The starting design is a 94-residue minibinder that lays three of its helices against phosphoglycolate phosphatase from Rhodopirellula sp.

Target sequence: MKTLLFDIDGTLLVTNDTGTRALKAVLMGDFGVKHPNMEVKFGGRTDRALLQELLLLNRIDATHANYVKFTAAYSAVLPRALGECGGLVLPGVTELLTRLGKRDDIRCLVMTGNLKATAREKLGYFRLLDYFDDIFGGDFDADRRHLARRTALFLRGIHGDQEGDGTVVIGDTPADIVCGLEINASVMGVCTGNFDRETLEQAGAHFVQQDLSDVDTVYDWLTQ

Starting binder sequence: MRRRRSFRSSSSSSLSPDEKKFFKLLYKVLQELLQYLENSDDEKDQKIAELIKTVLEAAESNDDEFLMLFFELLDELDPELEAYFMRLLRRHAR

Predicted complex (target, then binder):
Amino acid sequence: MKTLLFDIDGTLLVTNDTGTRALKAVLMGDFGVKHPNMEVKFGGRTDRALLQELLLLNRIDATHANYVKFTAAYSAVLPRALGECGGLVLPGVTELLTRLGKRDDIRCLVMTGNLKATAREKLGYFRLLDYFDDIFGGDFDADRRHLARRTALFLRGIHGDQEGDGTVVIGDTPADIVCGLEINASVMGVCTGNFDRETLEQAGAHFVQQDLSDVDTVYDWLTQ
Amino acid sequence: MRRRRSFRSSSSSSLSPDEKKFFKLLYKVLQELLQYLENSDDEKDQKIAELIKTVLEAAESNDDEFLMLFFELLDELDPELEAYFMRLLRRHAR
């Protein structure tokens, strides 16, 4: 069994600042913040780390109770923000996932900095959810390295993966590349996010494409 | 139009059955690793044992804190202890 771990934003799809819109609305509506401070970097982060930082930036204690309130409200408003901001499925994604889904020896999973709940909302909105058997979201992890290690342990402990079972990480950021290398995965980079080929290659990507539109080439590399 | 799809989402902090099983698995593996290390005369092993006790205490109150401390603990394991941890994980994953 070979396992493919896909990131979402910038890899499978793009949303037009949906997260920022939804988070701003929650800070204003559920936490009473008049002028939300949104000065955080979204890329390469887990939502666990990002949301805790946003609470602190807006003078809200990053307690467990506040984190739970924030994540619940964020997940609740995200569908409306998706409808308002829109987005698109990136080139080649649907055809690639369709072909991979015909394989009995390939398991397609999501590994993302998004909360599991918001990842499900995004994938569902773009009709990609049914291509994936599970979602590993950034609910518990301080960074993408811990997320990747948690995912690898989960695959071994719950799915019974063994030494020698291939794992592939597919993403668009240096953080995706680095976290995949941390778990000894093969790593594919795509330039459909904010980073170019040279940056992804310098991070250690084993294979880089501009996008997923050359489905034959991508499929062959992922299934080797 | 694809904008108005209703999806069941886990907006609460509830864990899936497999996530609960995973946390229990990690907890059991750490308990066994602790027992192994408590039987060691090595001072480094005793220091790791004390860290495991802290992680297990967090697990009794807060799953988020448990996972954060757990991976910090894993970063402290030397290669032999990590290999033993992985062997315990495989044994308990059955």

Most of the interface centres on the target helix that runs through Arg145 and Ile158. Binder Phe22, on helix 1, rests against its Arg150, Leu153, Phe154 and Ile158, while binder Phe71, on helix 3, meets His146, Arg149, Arg150 and Leu153. Helix 4 adds contacts with target Leu153, Arg156 and Gly157. Around this core, binder Glu19 forms a salt bridge with Lys116, Asp64 with Arg48, and Asp75 with Arg145 and Arg149.

All structures and changes in binding described here are computed, not measured. Each candidate carries one substitution and is compared with the reference, the best design up to that point.

## Candidate M68I

Here M68I, on helix 3, is examined. Binding to the target is predicted to be enhanced by it. Binder Met68 has no persistent contact with the target, whereas isoleucine packs against target Arg48. Arginine has a nonpolar stem beneath its charged tip, and a branched side chain, less flexible than methionine, plausibly gives that stem a firm surface to rest on. This candidate becomes the reference.

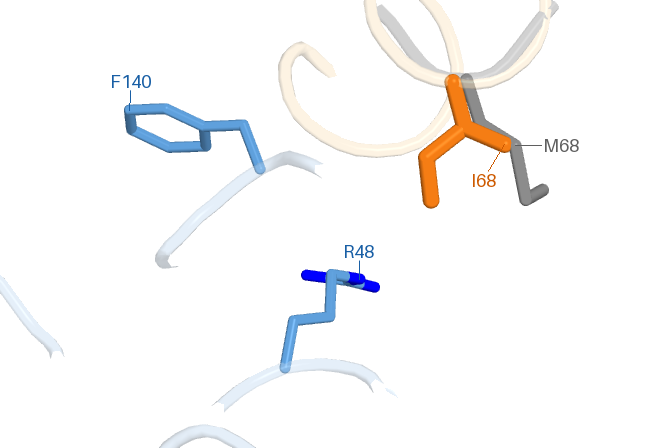
M68I beside target Arg48 and Phe140, with the old side chain in gray, the new one in orange and target residues in blue. Dashes in these pictures mark polar contacts in a single prediction; only those that persist from model to model count as bonds in the text.

## Candidate F22Y

The F22Y variant is predicted to bind far less tightly than the reference. The hydroxyl added to this helix 1 ring forms a hydrogen bond to the backbone of target Leu153, but the ring leaves Arg150 and now touches Gly157. The binder shifts as well: its Asp18 loses target Phe154 and Ile158, and its Leu25 loses Gly157. Accommodating the hydroxyl seems to cost more packing than the new hydrogen bonds, including one from binder Asn62 to target His64, can repay. Phe22 stays.

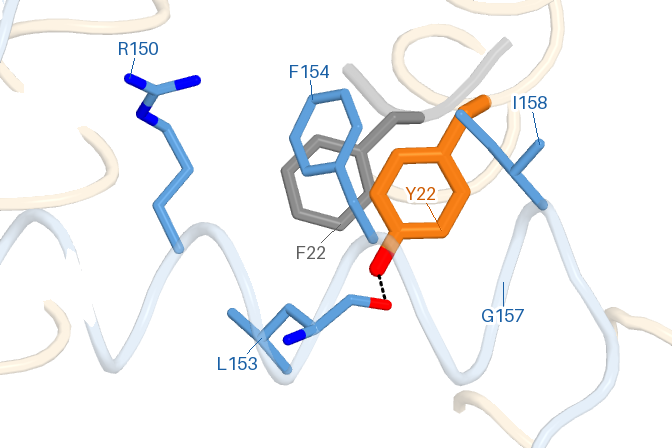
F22Y among target Arg150, Leu153, Phe154, Gly157 and Ile158.

## Candidate F71Y

If we introduce F71Y on helix 3, we can expect much looser binding. The tyrosine makes hydrogen bonds to target Asp141 and the backbone of His146, but gives up the phenylalanine's packing on Arg149 and Leu153. Nearby, binder Asp75 loses a hydrogen bond to target His146, and binder Glu82 loses a salt bridge with Arg149. The longer side chain probably cannot fit without disturbing its neighbours, and Phe71 is retained.

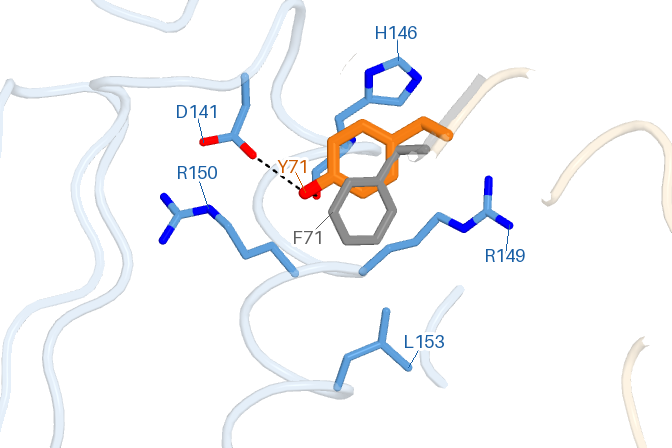
F71Y with target Asp141, His146, Arg149, Arg150 and Leu153.

## Candidate D18Y

Predicted binding by the D18Y variant trails far behind that of the reference. On helix 1, aspartate and tyrosine both lie against target Phe154 and Ile158, so the ring finds no new partner. The losses are elsewhere: binder Leu74 and Glu82 part from target Arg149, and Asp75 no longer hydrogen-bonds to His146. The extra bulk may alter how the binder sits, although the local contacts do not explain so large a decline. Asp18 stays.

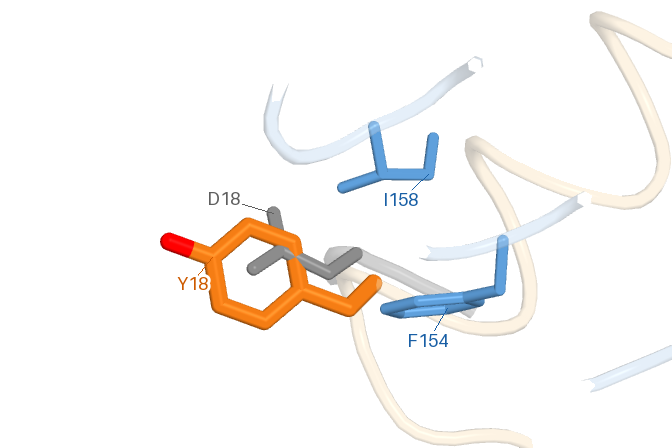
D18Y next to target Phe154 and Ile158.

## Candidate L89F

Here we examine L89F, on helix 4. It is predicted to strengthen binding. The leucine only grazes target Leu153 and Arg156, while phenylalanine settles against both and also covers Gly157. Glycine has no side chain and leaves a shallow patch on a helix surface, which a flat ring is well shaped to fill. This apparently outweighs the contacts lost between binder Asp18 and target Phe154, and between binder Phe70 and target Leu153. The reference now carries M68I and L89F.

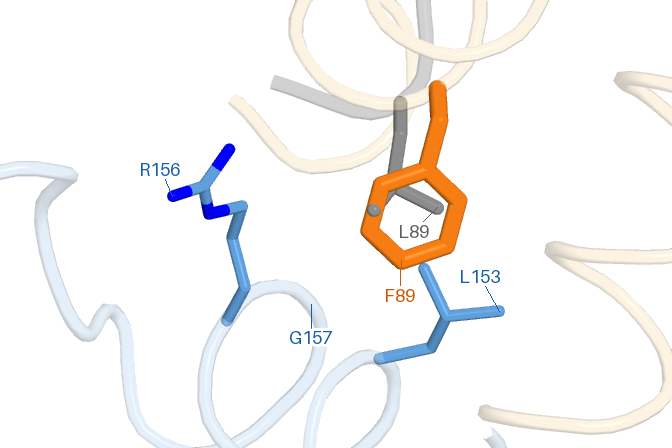
L89F with target Leu153, Arg156 and Gly157.

## Candidate R90Q

The R90Q variant is computed to bind about as tightly as the reference. Binder Arg90, on helix 4, places a positive charge near target Arg156. Glutamine removes that charge and makes only a glancing contact, while binder Asn62 comes to rest on target His64. The repulsion may be weak to begin with, perhaps screened by water. The substitution is not adopted.

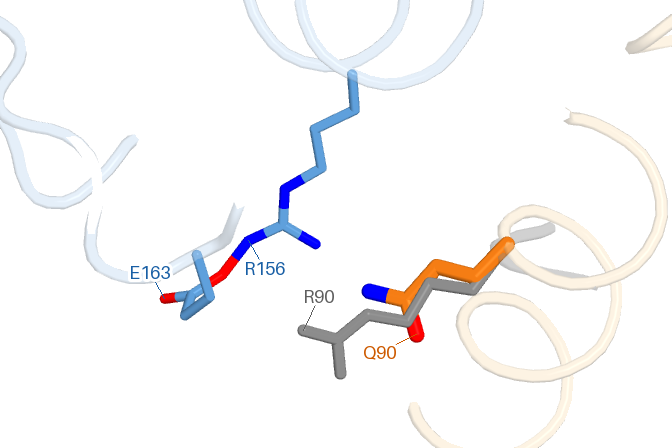
R90Q near target Arg156 and Glu163.

## Candidate R90N

If we introduce R90N instead, the prediction is steady binding. Asparagine also removes the like charge, and it both packs against target Arg156 and forms a hydrogen bond with it. Such a bond often replaces one that each partner already makes with water, which could explain the lack of gain. The reference keeps Arg90.

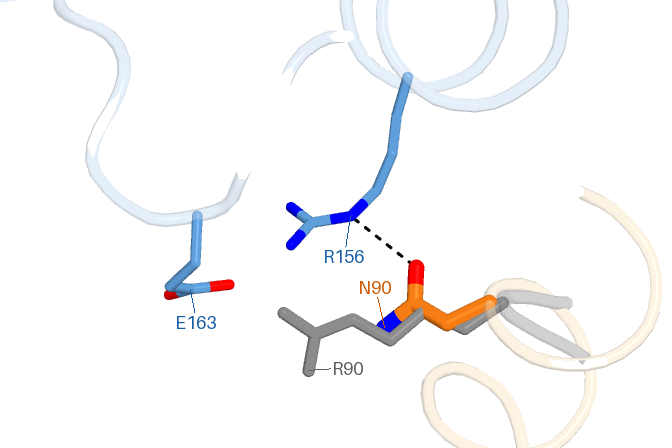
R90N near target Arg156 and Glu163.

## Candidate K21R

Modelled binding by the K21R variant resembles that of the reference. Both side chains lie along target Ile158 from helix 1, and arginine adds a hydrogen bond to that residue's backbone. With charge and packing preserved, a bond from a long, mobile side chain seems to add little. Lys21 remains.

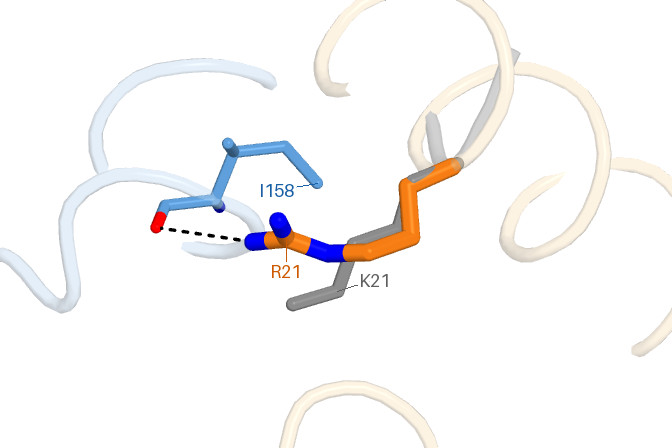
K21R alongside target Ile158.

## Candidate F89W

Here F89W is examined, and predicted binding is diminished by it. Tryptophan still covers target Leu153 and Gly157 and donates a hydrogen bond to the Leu153 backbone, but it loses Arg156. Helix 3 contacts change too: binder Asp64 trades packing on target Arg48 and Phe140 for contact with His64, and Asp75 loses its hydrogen bond to His146. The site appears to have a preferred size, with leucine too small and tryptophan too large. Phe89 is kept.

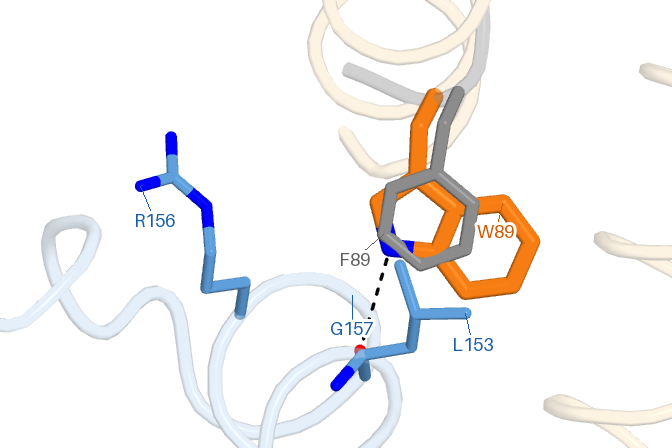
F89W with target Leu153, Arg156 and Gly157.

## Candidate F71S

The F71S variant is predicted to bind about as well as the reference. Serine surrenders the ring's packing but hydrogen-bonds to target Asp141, and its backbone bonds to His146. Neighbouring binder residues gain contacts: Ile68 with target Phe140, Phe70 with Leu153, and Leu74 with His146. Meanwhile, the salt bridges from binder Asp64 to Arg48 and from Asp75 to Arg145 are lost.

These changes seem to cancel. Since tyrosine also bonds to Asp141, the difference between the two substitutions probably lies in size, with serine leaving room for the interface to repack. The reference retains Phe71.

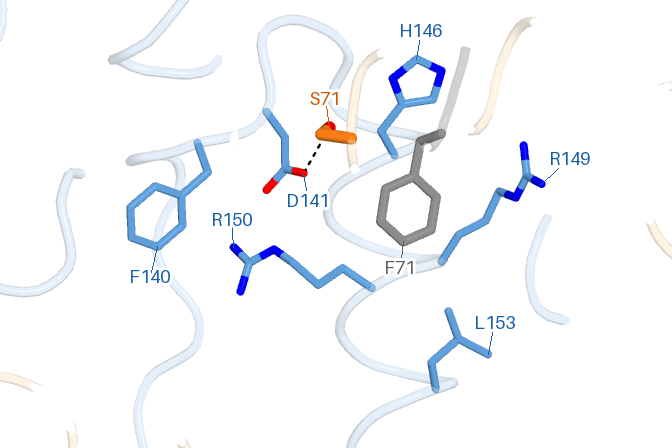
F71S with target Phe140, Asp141, His146, Arg149, Arg150 and Leu153.

## Candidate R5A

If we introduce R5A, we should see binding hold steady, according to the prediction. The position lies in the binder's N-terminal loop, where neither arginine nor alanine keeps any contact with the target, so there is little to gain or lose. The substitution is not carried forward.

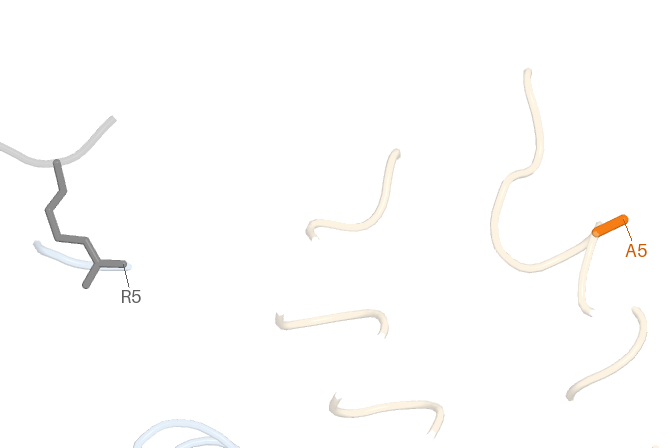
R5A, with the old binder laid onto the new pose and no target residue close enough to draw.

## Candidate L26E

Computed binding by the L26E variant falls far short of that of the reference. Binder Leu26, on helix 1, only brushes target Leu153, and glutamate makes no lasting target contact. Binder Asp64 also shifts its packing from target Arg48 and Phe140 to His64. The slight direct contact hardly accounts for the result. More likely, the leucine supports the nonpolar core near Phe22, where an unpaired charge would be costly. Leu26 stays.

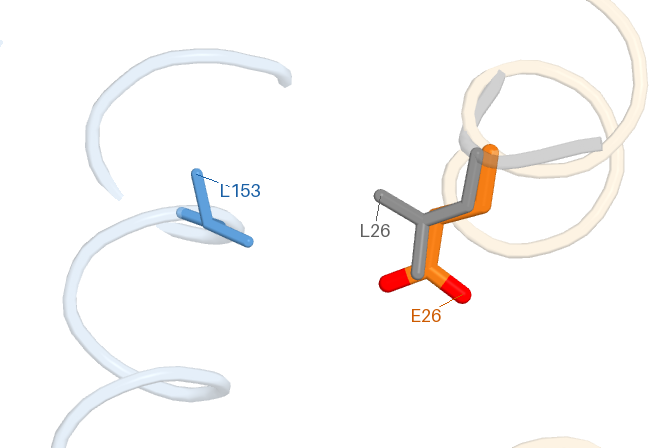
L26E near target Leu153.

## Candidate D64E

Here we consider D64E, on helix 3. Predicted binding is essentially unaffected by it. The longer glutamate keeps the salt bridge with target Arg48 and the contact with Phe140, though it no longer packs on Arg48, and binder Leu67 gains contact with target Arg150. Either acid evidently can reach the flexible arginine. Asp64 is retained.

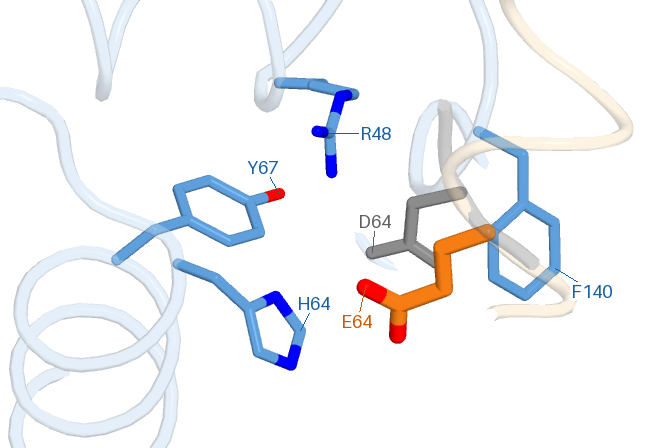
D64E with target Arg48, His64, Tyr67 and Phe140.

## Candidate R2F

The R2F variant is expected to bind about as tightly as the reference. From the N-terminal loop, binder Arg2 only skims target Gly101, Asp130 and Tyr131, and phenylalanine finds no stable partner. A hydrophobic ring presumably helps little without a surface to settle on. The reference is unchanged.

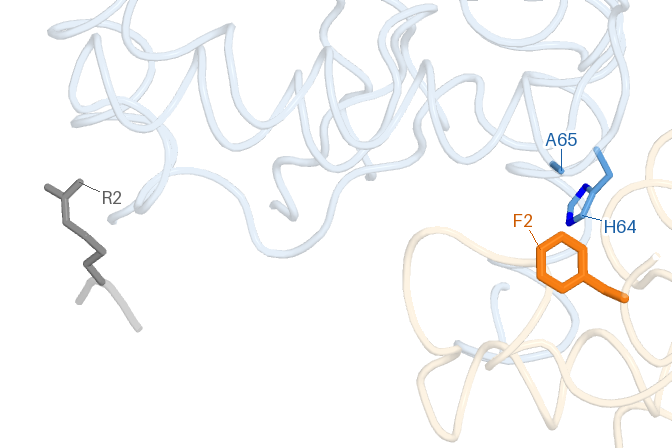
R2F, with the old binder laid onto the new pose and target His64 and Ala65 drawn.

## Candidate R90L

If we introduce R90L, we can expect binding to stay level. Leucine replaces the like-charge encounter with nonpolar packing on target Arg156. Because arginine, glutamine, asparagine and leucine all fare alike, this position appears to contribute little. Arg90 stays.

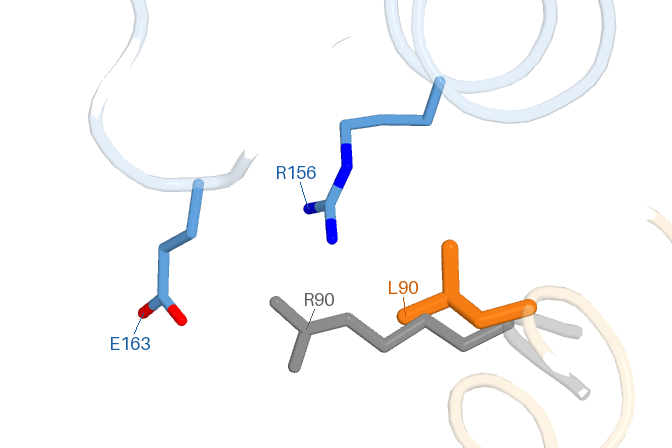
R90L near target Arg156 and Glu163.

## The resulting design

The best design overall combines M68I and L89F. It is predicted to bind far better than the starting design, and its interface is modelled with confidence.

Final binder sequence: MRRRRSFRSSSSSSLSPDEKKFFKLLYKVLQELLQYLENSDDEKDQKIAELIKTVLEAAESNDDEFLILFFELLDELDPELEAYFMRLFRRHAR

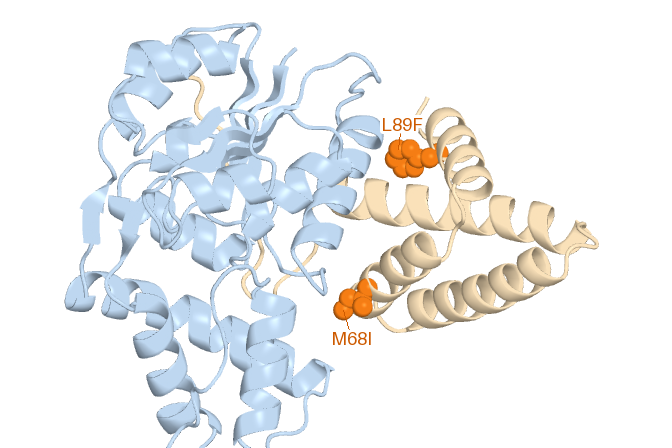
The whole final complex, with the target in pale blue, the binder in pale orange and the side chains that differ from the start as orange spheres.

The predictions favor close nonpolar packing around target Leu153, Phe154, Gly157 and Ile158. Phenylalanine suits binder positions 22 and 89, with leucine beside the core at 26. On helix 3, isoleucine at 68 rests on target Arg48, and position 71 accepts either phenylalanine or, with repacking, serine. Acidic binder residues complement the surrounding positive charges: Glu19 faces Lys116, either acid at 64 faces Arg48, Asp75 faces Arg145 and Arg149, and Glu82 also faces Arg149.

Binder positions 2, 5, 21 and 90 tolerate the substitutions tried. The predictions disfavor tyrosine at 18, 22 or 71, tryptophan at 89 and glutamate at 26. In these models, the target rewards side chains that fit its surface, while an added hydrogen bond brings no gain in any candidate and can come at the expense of packing.